# Mutating a nanobody against a bee J domain-containing protein

The surface this nanobody covers, on a J domain-containing protein from Anthophila, combines a glutamate-rich helix with a strand whose backbone is open to hydrogen bonding. Beside the strand lies a patch of hydrophobic side chains.

Target sequence: MTSLMNYYDVLGCTRESTAEDVKRAYRALALKFHPDKNTSESDSANLQRVLEAWHTLRDPKSRREYDAVQRQEELDLENVPIYAKISIDEMKETDGNGDTLAYPCRCGGSYRIEKRYTWEKNQSIHVPCLECTFLVVIET

Starting nanobody: QLQLVESGGGLVQAGGSMRLSCAASGTVYIYSMGWHRQAPGKQRELVAKIRGDGTEYDDSVKGRFTISRDNTKNTVYLQMNSLKVEDTAVYYCAATTYTPYLIIYWGQGTQVTVSS

Predicted structure:
Amino acid sequence: MTSLMNYYDVLGCTRESTAEDVKRAYRALALKFHPDKNTSESDSANLQRVLEAWHTLRDPKSRREYDAVQRQEELDLENVPIYAKISIDEMKETDGNGDTLAYPCRCGGSYRIEKRYTWEKNQSIHVPCLECTFLVVIET
Amino acid sequence: QLQLVESGGGLVQAGGSMRLSCAASGTVYIYSMGWHRQAPGKQRELVAKIRGDGTEYDDSVKGRFTISRDNTKNTVYLQMNSLKVEDTAVYYCAATTYTPYLIIYWGQGTQVTVSS
């Protein structure tokens, strides 16, 4: 599990985008988040993500390697058996800060998700246990 | 928030054709877009998905159904040909992202009824 967006998602393009489309997407976002054209710290963080995505996707070899890893990770997630489907109402806030929900796993670990991902309705969210390979699906 | 609205369902005779549409409130090409269906008393199942130019189909619909996308209209389609009574279900549009979790955003569904 990672906390990072897919590089194609960062650039607003797809795995099937041409090298020229990827480059065009990069240039537009780099200009948008350029320090001379923004005053936001979030825009500086966004620029770093855009540069990281571009660094990997600009080179055909590193792009192919990235695509292969991403495809395998997606397939692995899609093939993990769903242990249970639960309502968001069955999850509990974690100690004190209120930003994270948790649900106990039979292994002794837990399934955890930040509340910000649960605010929208009509979602199914696949959450792996922190300690084992079990998945739960959270319905919002 | 990404919102998905299905249309195009209804009643059709077996052997007939129907096209479903899914209008999205945002950019669709950044998601794995798909159609799922749920027949009465059954679990919701994937029918077709599209990400970029790649498509995948459930074996039961291969050769009969075609998923496609119009990025300028933020719309995904399911062309259904040679319909069978077994295709009767509520069809849901879905958008899937993998960051940092696998999240599926669902539409409200549109009923497809195939009569003999």
């Amino acid at each position: 599990m990672t906390s990072l967006m897919n590089y194609y998602d960062v650039l607003g393009c797809t795995r099937e985008s041409t090298a020229e489309d990827v480059k065009r997407a990069y240039r537009a976002l780099a200009l948008k988040f350029h320090p001379d054209k923004n005053t936001s710290e979030s825009d500086s963080a966004n620029l770093q993500r855009v540069l990281e995505a571009w660094h990997t996707l600009r080179d055909p070899k590193s792009r192919r390697e990235y695509d292969a890893v991403q495809r395998q990770e997606e397939l692995d997630l899609e093939n993990v058996p769903i242990y249970a489907k639960i309502s968001i109402d069955e999850m509990k806030e974690t100690d004190g800060n209120g930003d994270t929900l948790a649900y106990p796993c039979r292994c002794g670990g837990s399934y955890r998700i930040e509340k910000r991902y649960t605010w929208e309705k009509n979602q199914s969210i696949h959450v792996p246990c922190l300690e084992c390979t079990f998945l739960v699906v959270i319905e919002t | 928030q990404l919102q998905l609205v299905e249309s195009g369902g209804g009643l059709v005779q077996a052997g007939g054709s129907m096209r479903l549409s899914c209008a999205a409130s945002g950019t669709v090409y950044i998601y794995s877009m798909g159609w799922h269906r749920q027949a009465p008393g059954k679990q919701r199942e994937l029918v077709a998905k599209i990400r970029g130019d790649g498509t995948e189909y459930d074996d039961s619909v291969k050769g009969r159904f075609t998923i496609s996308r119009d990025n300028t209209k933020n719309t995904v389609y399911l062309q259904m040909n040679s319909l069978k009574v077994e295709d009767t279900a509520v069809y849901y549009c879905a958008a899937t992202t993998y960051t940092p979790y696998l999240i599926i955003y669902w539409g409200q569904g549109t009923q497809v009824t195939v009569s003999s």

All structures and binding outcomes here are model predictions, so experiments might show something different. Residues are numbered sequentially along each chain, without an antibody scheme, and belong to the binder unless marked as the target's. Each variant is built on and compared with the incumbent, the best design so far.

## P100W + L102F

Both mutations enlarge CDR3 residues. P100 rests against target Y117, while L102 touches target H126 and shares a backbone hydrogen bond with it.

The predicted consequence is weakened binding. No reliable pose emerges, so crowding by the aromatic rings is only a guess, and neither mutation can be singled out.

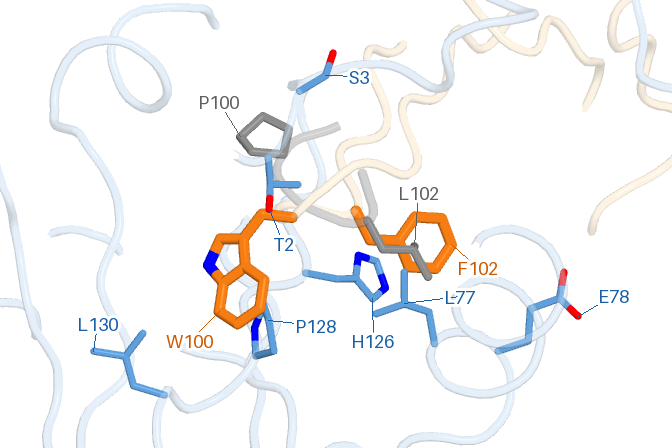
P100W and L102F near target L77, E78 and H126, with old side chains in gray, new ones in orange and target residues in blue. Here and below, any dashes link polar atoms that lie close in one sampled model; the text follows the consensus of the predictions, so the two can differ.

## K49H + Y105Q

K49 in CDR2 forms a salt bridge with target E78, and Y105 in CDR3 lies against target Q123.

In silico, affinity declines sharply relative to the incumbent, and the binder has no clear placement. Histidine is shorter than lysine and mostly neutral, so it probably gives up the salt bridge. Losing the tyrosine ring may also contribute.

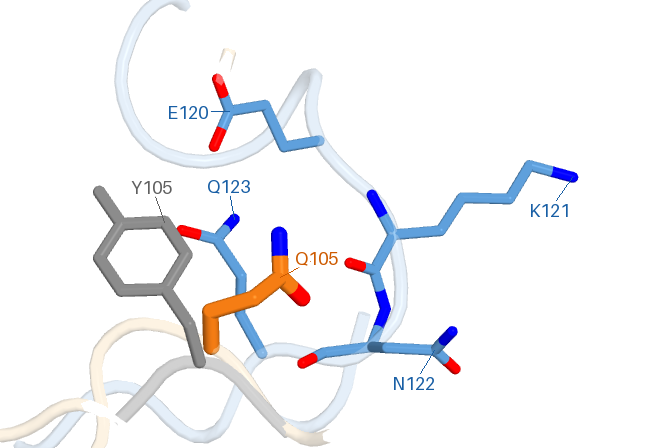
Y105Q overlaid on the incumbent's pose, near target E120, N122 and Q123.

## Y98L

Y98 in CDR3 meets the acidic helix, leaning on target E74 and hydrogen bonding to target E78.

Y98L seems to diminish affinity in the model. There is no dependable pose to inspect, but leucine lacks both the flat ring and the hydroxyl, and probably makes a poorer neighbor for glutamates.

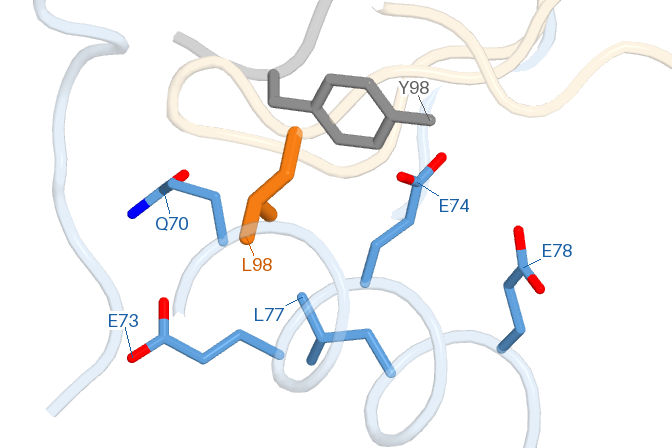
Y98L beside target E73, E74, L77 and E78.

## I30H + R51H + I104L

I30 in CDR1 has no consistent partner. R51 in CDR2 forms a salt bridge with target E74, close to the like charge of target R15. I104 in CDR3 pairs its backbone with that of target S124.

These mutations leave the predicted hold on the target much looser, with no trustworthy pose. Loss of the R51 salt bridge is a plausible cause, though the three effects cannot be separated.

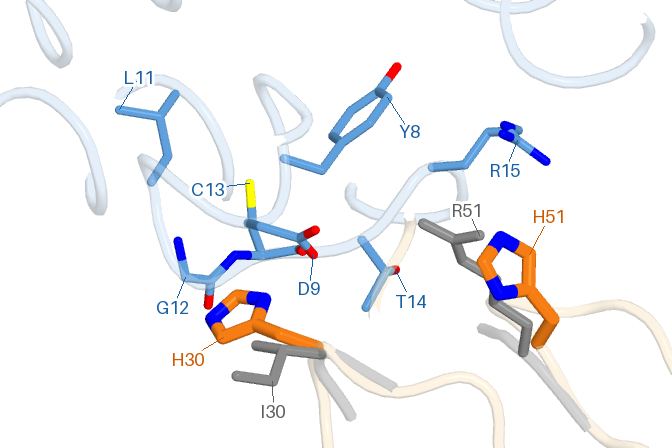
I30H and R51H overlaid on the incumbent's pose, near target D9, T14 and R15.

## T99S

T99 in CDR3 only grazes target N6, D9 and Y117. Serine keeps its hydroxyl and drops a methyl group.

With this change, binding would probably be compromised. The pose becomes uncertain, and the faint original contacts do not explain the loss.

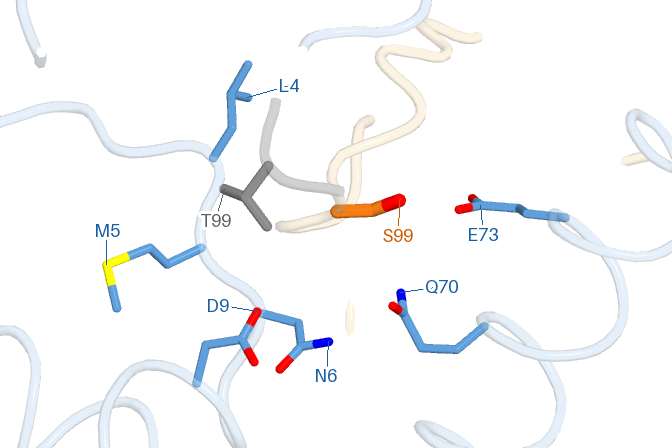
T99S with target N6, D9, Q70 and E73.

## R51H + Y101N + I104H

R51 pairs with target E74, and I104 bonds to the backbone of target S124. Y101 in CDR3 nestles among target I113, Y117, I125 and V127 while hydrogen bonding to the backbone of target R112.

This variant is expected to fall far short of the incumbent and cannot be placed reliably. Asparagine is probably too small and polar for that hydrophobic patch, although either histidine could share the blame.

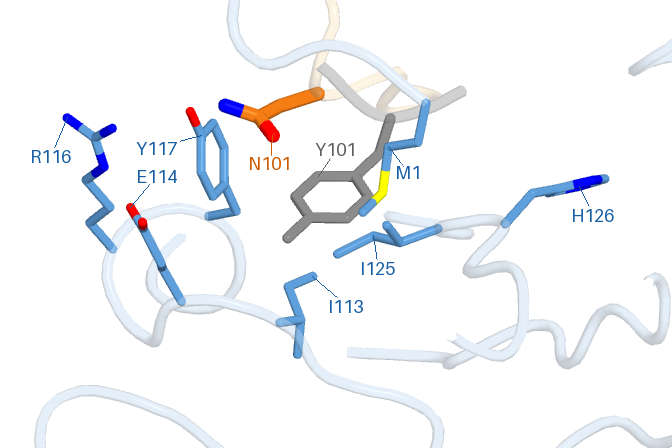
Y101N overlaid on the incumbent's pose, among target I113, Y117 and I125.

## Y29R + Y98W + Y101N

Three tyrosines change: Y29 in CDR1, which has no stable contact, Y98 against target E74 and E78, and Y101 in the hydrophobic patch.

The computed result is greatly weakened binding, without a settled pose. Both variants containing Y101N fare badly, which suggests that this ring matters, but neither isolates it.

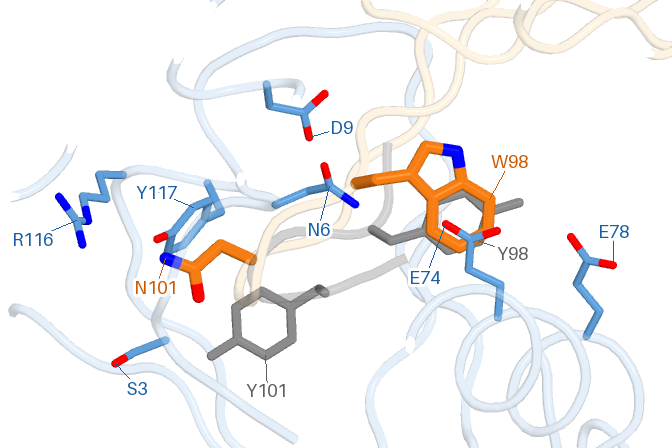
Y98W and Y101N overlaid on the incumbent's pose, with target E74, E78 and Y117.

## L102E

L102 contacts target H126 through both packing and a backbone hydrogen bond. Glutamate puts a negative charge in its place.

Modelled affinity drops far below the incumbent's, and no convincing pose remains. Glutamate could still make the backbone bond, so the likelier trouble is its side chain, which gives up hydrophobic contact and may repel nearby target E78.

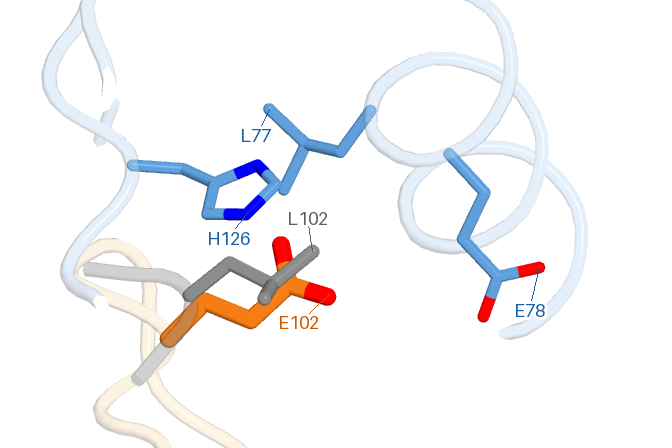
L102E overlaid on the incumbent's pose, beside target L77, E78 and H126.

## Y29S + T99L + P100M

Y29 has no regular partner, T99 makes only glancing contacts, and P100 sits on target Y117.

The combination seems to leave predicted affinity intact, and the starting design remains the incumbent. M100 keeps the contact with target Y117, while S29 skims target E16 and L99 skims target L4, N6 and D9. Proline thus appears replaceable here, though offsetting effects are possible.

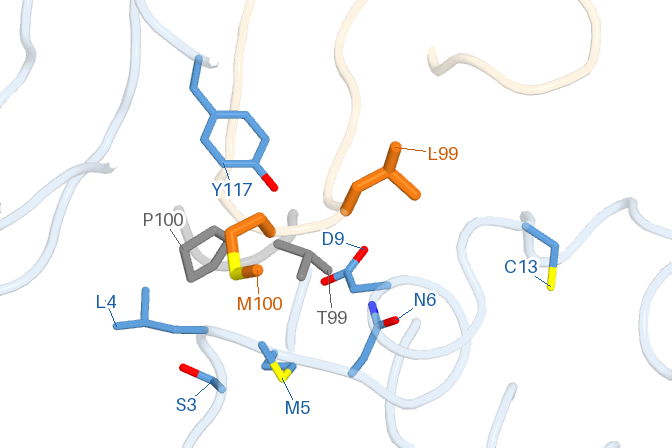
T99L and P100M with target L4, N6, D9 and Y117.

## I30G + I104T

I30 makes no lasting contact, and I104 holds target S124 through its backbone.

The pair leaves the modelled grip tighter, and this variant becomes the incumbent. T104 preserves the backbone bond, and G30 brushes target T14 and R15. Elsewhere, Y98 gains packing and a hydrogen bond with target E73, and I103 reaches target Y117. Threonine suits strands, as isoleucine does, and glycine may let CDR1 settle closer, but either could account for the gain.

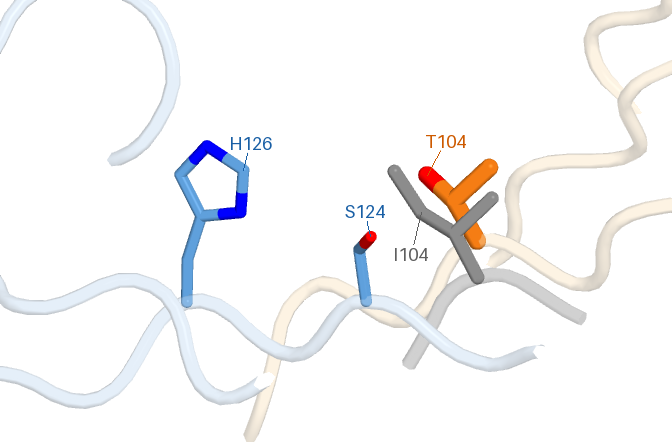
I104T beside target S124 and H126.

## Y29L + I103L + Y105P

In the new incumbent, Y29 touches target E16. In CDR3, I103 lies against target Y117 and I125, and Y105 against target Q123.

With these mutations, binding would probably be severely compromised. The pose is unresolved. Proline lacks an amide hydrogen and restricts the backbone, so it may distort the segment that pairs with the target strand, though the leucines could also hurt.

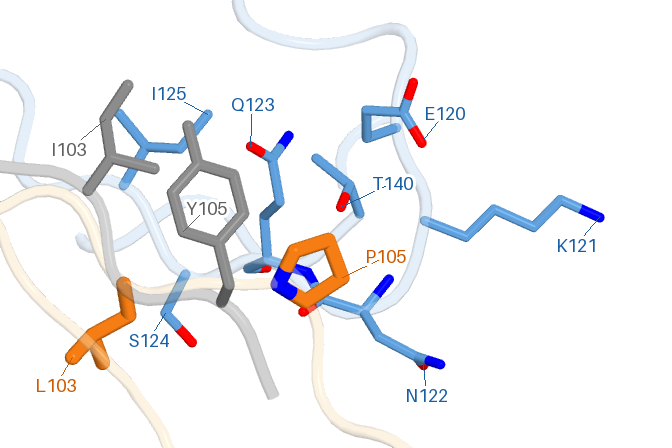
I103L and Y105P overlaid on the incumbent's pose, along target N122, Q123, S124 and I125.

## T99R

T99 has only light contact with target N6 and Y117. Arginine is much longer and positively charged.

Given T99R, the variant is expected to surpass the incumbent, and the mutation is carried forward. R99 forms a salt bridge with target E73, while Y98 shifts from target Q70 and E73 to pack and hydrogen bond with target E78. Arginine probably helps by bringing a complementary charge to the acidic helix, which neither serine nor leucine can do.

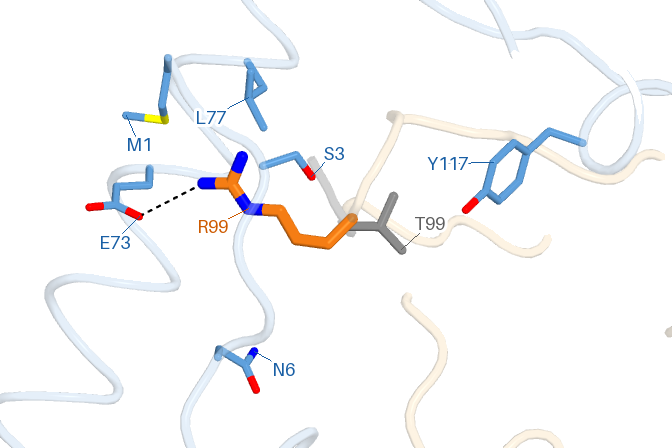
T99R with target N6, E73, L77 and Y117.

## Y29A + S32N + G54E

Y29 now rests on target T14 and E16. Neither S32 in CDR1 nor G54 in CDR2 engages the target consistently.

The predicted effect is strengthened binding, so all three mutations join the incumbent. N32 hydrogen bonds to target R15 and E74, E54 forms a salt bridge with target R71, and A29 keeps only faint contacts. R51 also leans on target R71, and the framework engages target E16 through a salt bridge from binder R69 and a hydrogen bond from binder N71. This wider polar network likely explains the gain, with each mutation's share unknown.

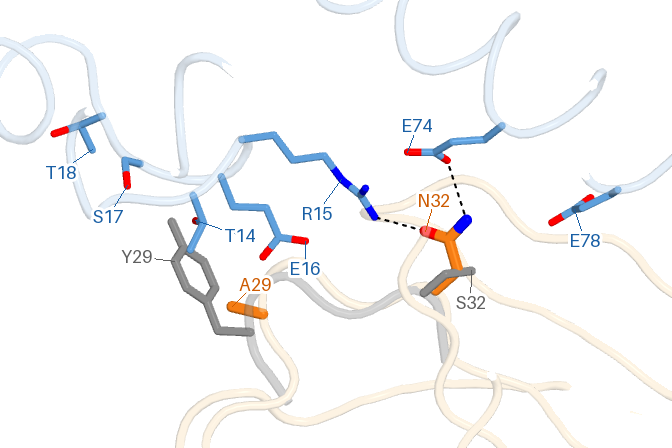
Y29A and S32N near target T14, R15, E16 and E74.

## I103L + Y105R

I103 contacts target Q123 and I125, and Y105 also lies against target Q123.

Computed affinity declines steeply from the incumbent's. L103 touches target Y117 and I125, and R105 keeps target Q123 while adding a salt bridge to target E120. However, Y98 swaps target E78 for E73, and binder N71 loses its bond to target E16. These shifts hardly explain so large a drop. Perhaps the strand pairing prefers the β-branched isoleucine, the aromatic tyrosine, or both.

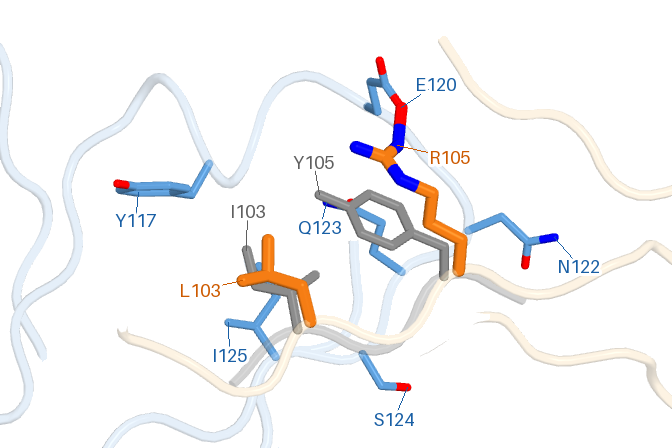
I103L and Y105R with target Y117, E120, Q123 and I125.

## R99K + Y101S

Besides its salt bridge to target E73, R99 now hydrogen bonds to target T2 and Q70 and touches target N6. Y101 still fills the hydrophobic patch and bonds to the backbone of target R112.

The pair seems to diminish predicted affinity greatly and is not kept. K99 pairs with target D9 instead, S101 merely grazes target L77, I125, H126 and V127, and Y98 loses target E78. Vacating the patch is a likely cost, consistent with the Y101N variants, but losing arginine's hydrogen bonds may matter too.

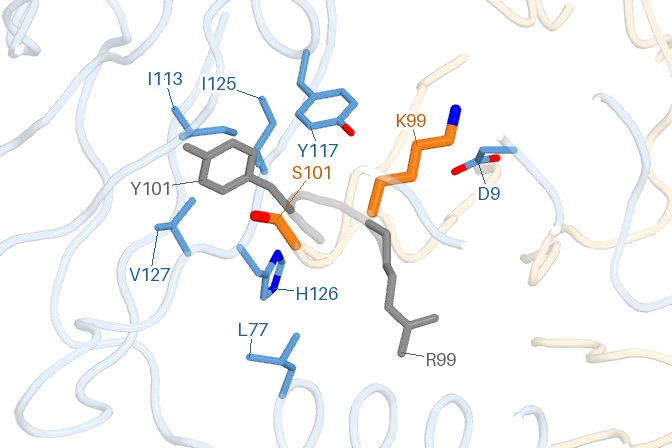
R99K and Y101S with target D9, I113, Y117, I125 and V127.

## The final design and what the target favors

The best design carries Y29A + I30G + S32N + G54E + T99R + I104T. It is predicted to bind far better than the starting nanobody, with a confidently modelled interface.

Final sequence: QLQLVESGGGLVQAGGSMRLSCAASGTVAGYNMGWHRQAPGKQRELVAKIRGDETEYDDSVKGRFTISRDNTKNTVYLQMNSLKVEDTAVYYCAATTYRPYLITYWGQGTQVTVSS

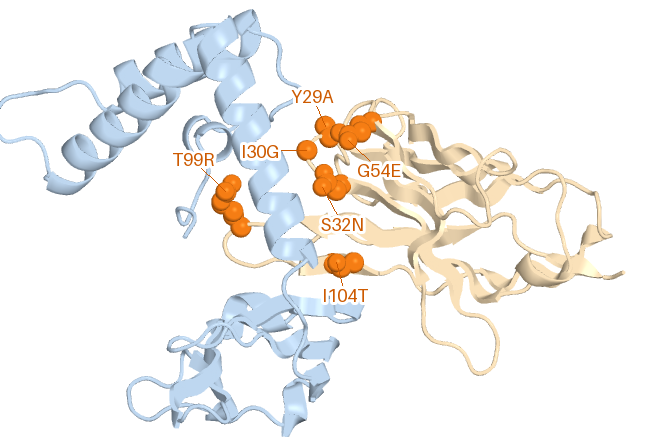
The whole final complex, with the target in pale blue, the binder in pale orange and the mutated side chains as orange spheres.

The predictions favor a binder that runs alongside the target strand, with backbone bonds from L102, T104 and framework W106 to target H126, S124 and N122. They favor tyrosine at 101 for the hydrophobic patch and leucine at 102, with I103 and Y105 best left in place. Position 104 accepts threonine, and position 100 appears to tolerate methionine.

On the helix, they favor complementary charges: K49, R51 and R99 facing target E78, E74 and E73, and E54 facing target R71. Y98 and N32 add hydrogen bonds. Of the retained mutations, only T99R shows a predicted benefit in isolation.

The clearest things to avoid are glutamate at 102, leucine at 98 and serine at 99. Combined mutations also argue against small polar residues at 101, histidine at 49 or 51, proline at 105, and bulky aromatics at 100 and 102 together. As the variant with R105 shows, a new salt bridge does not ensure better predicted binding.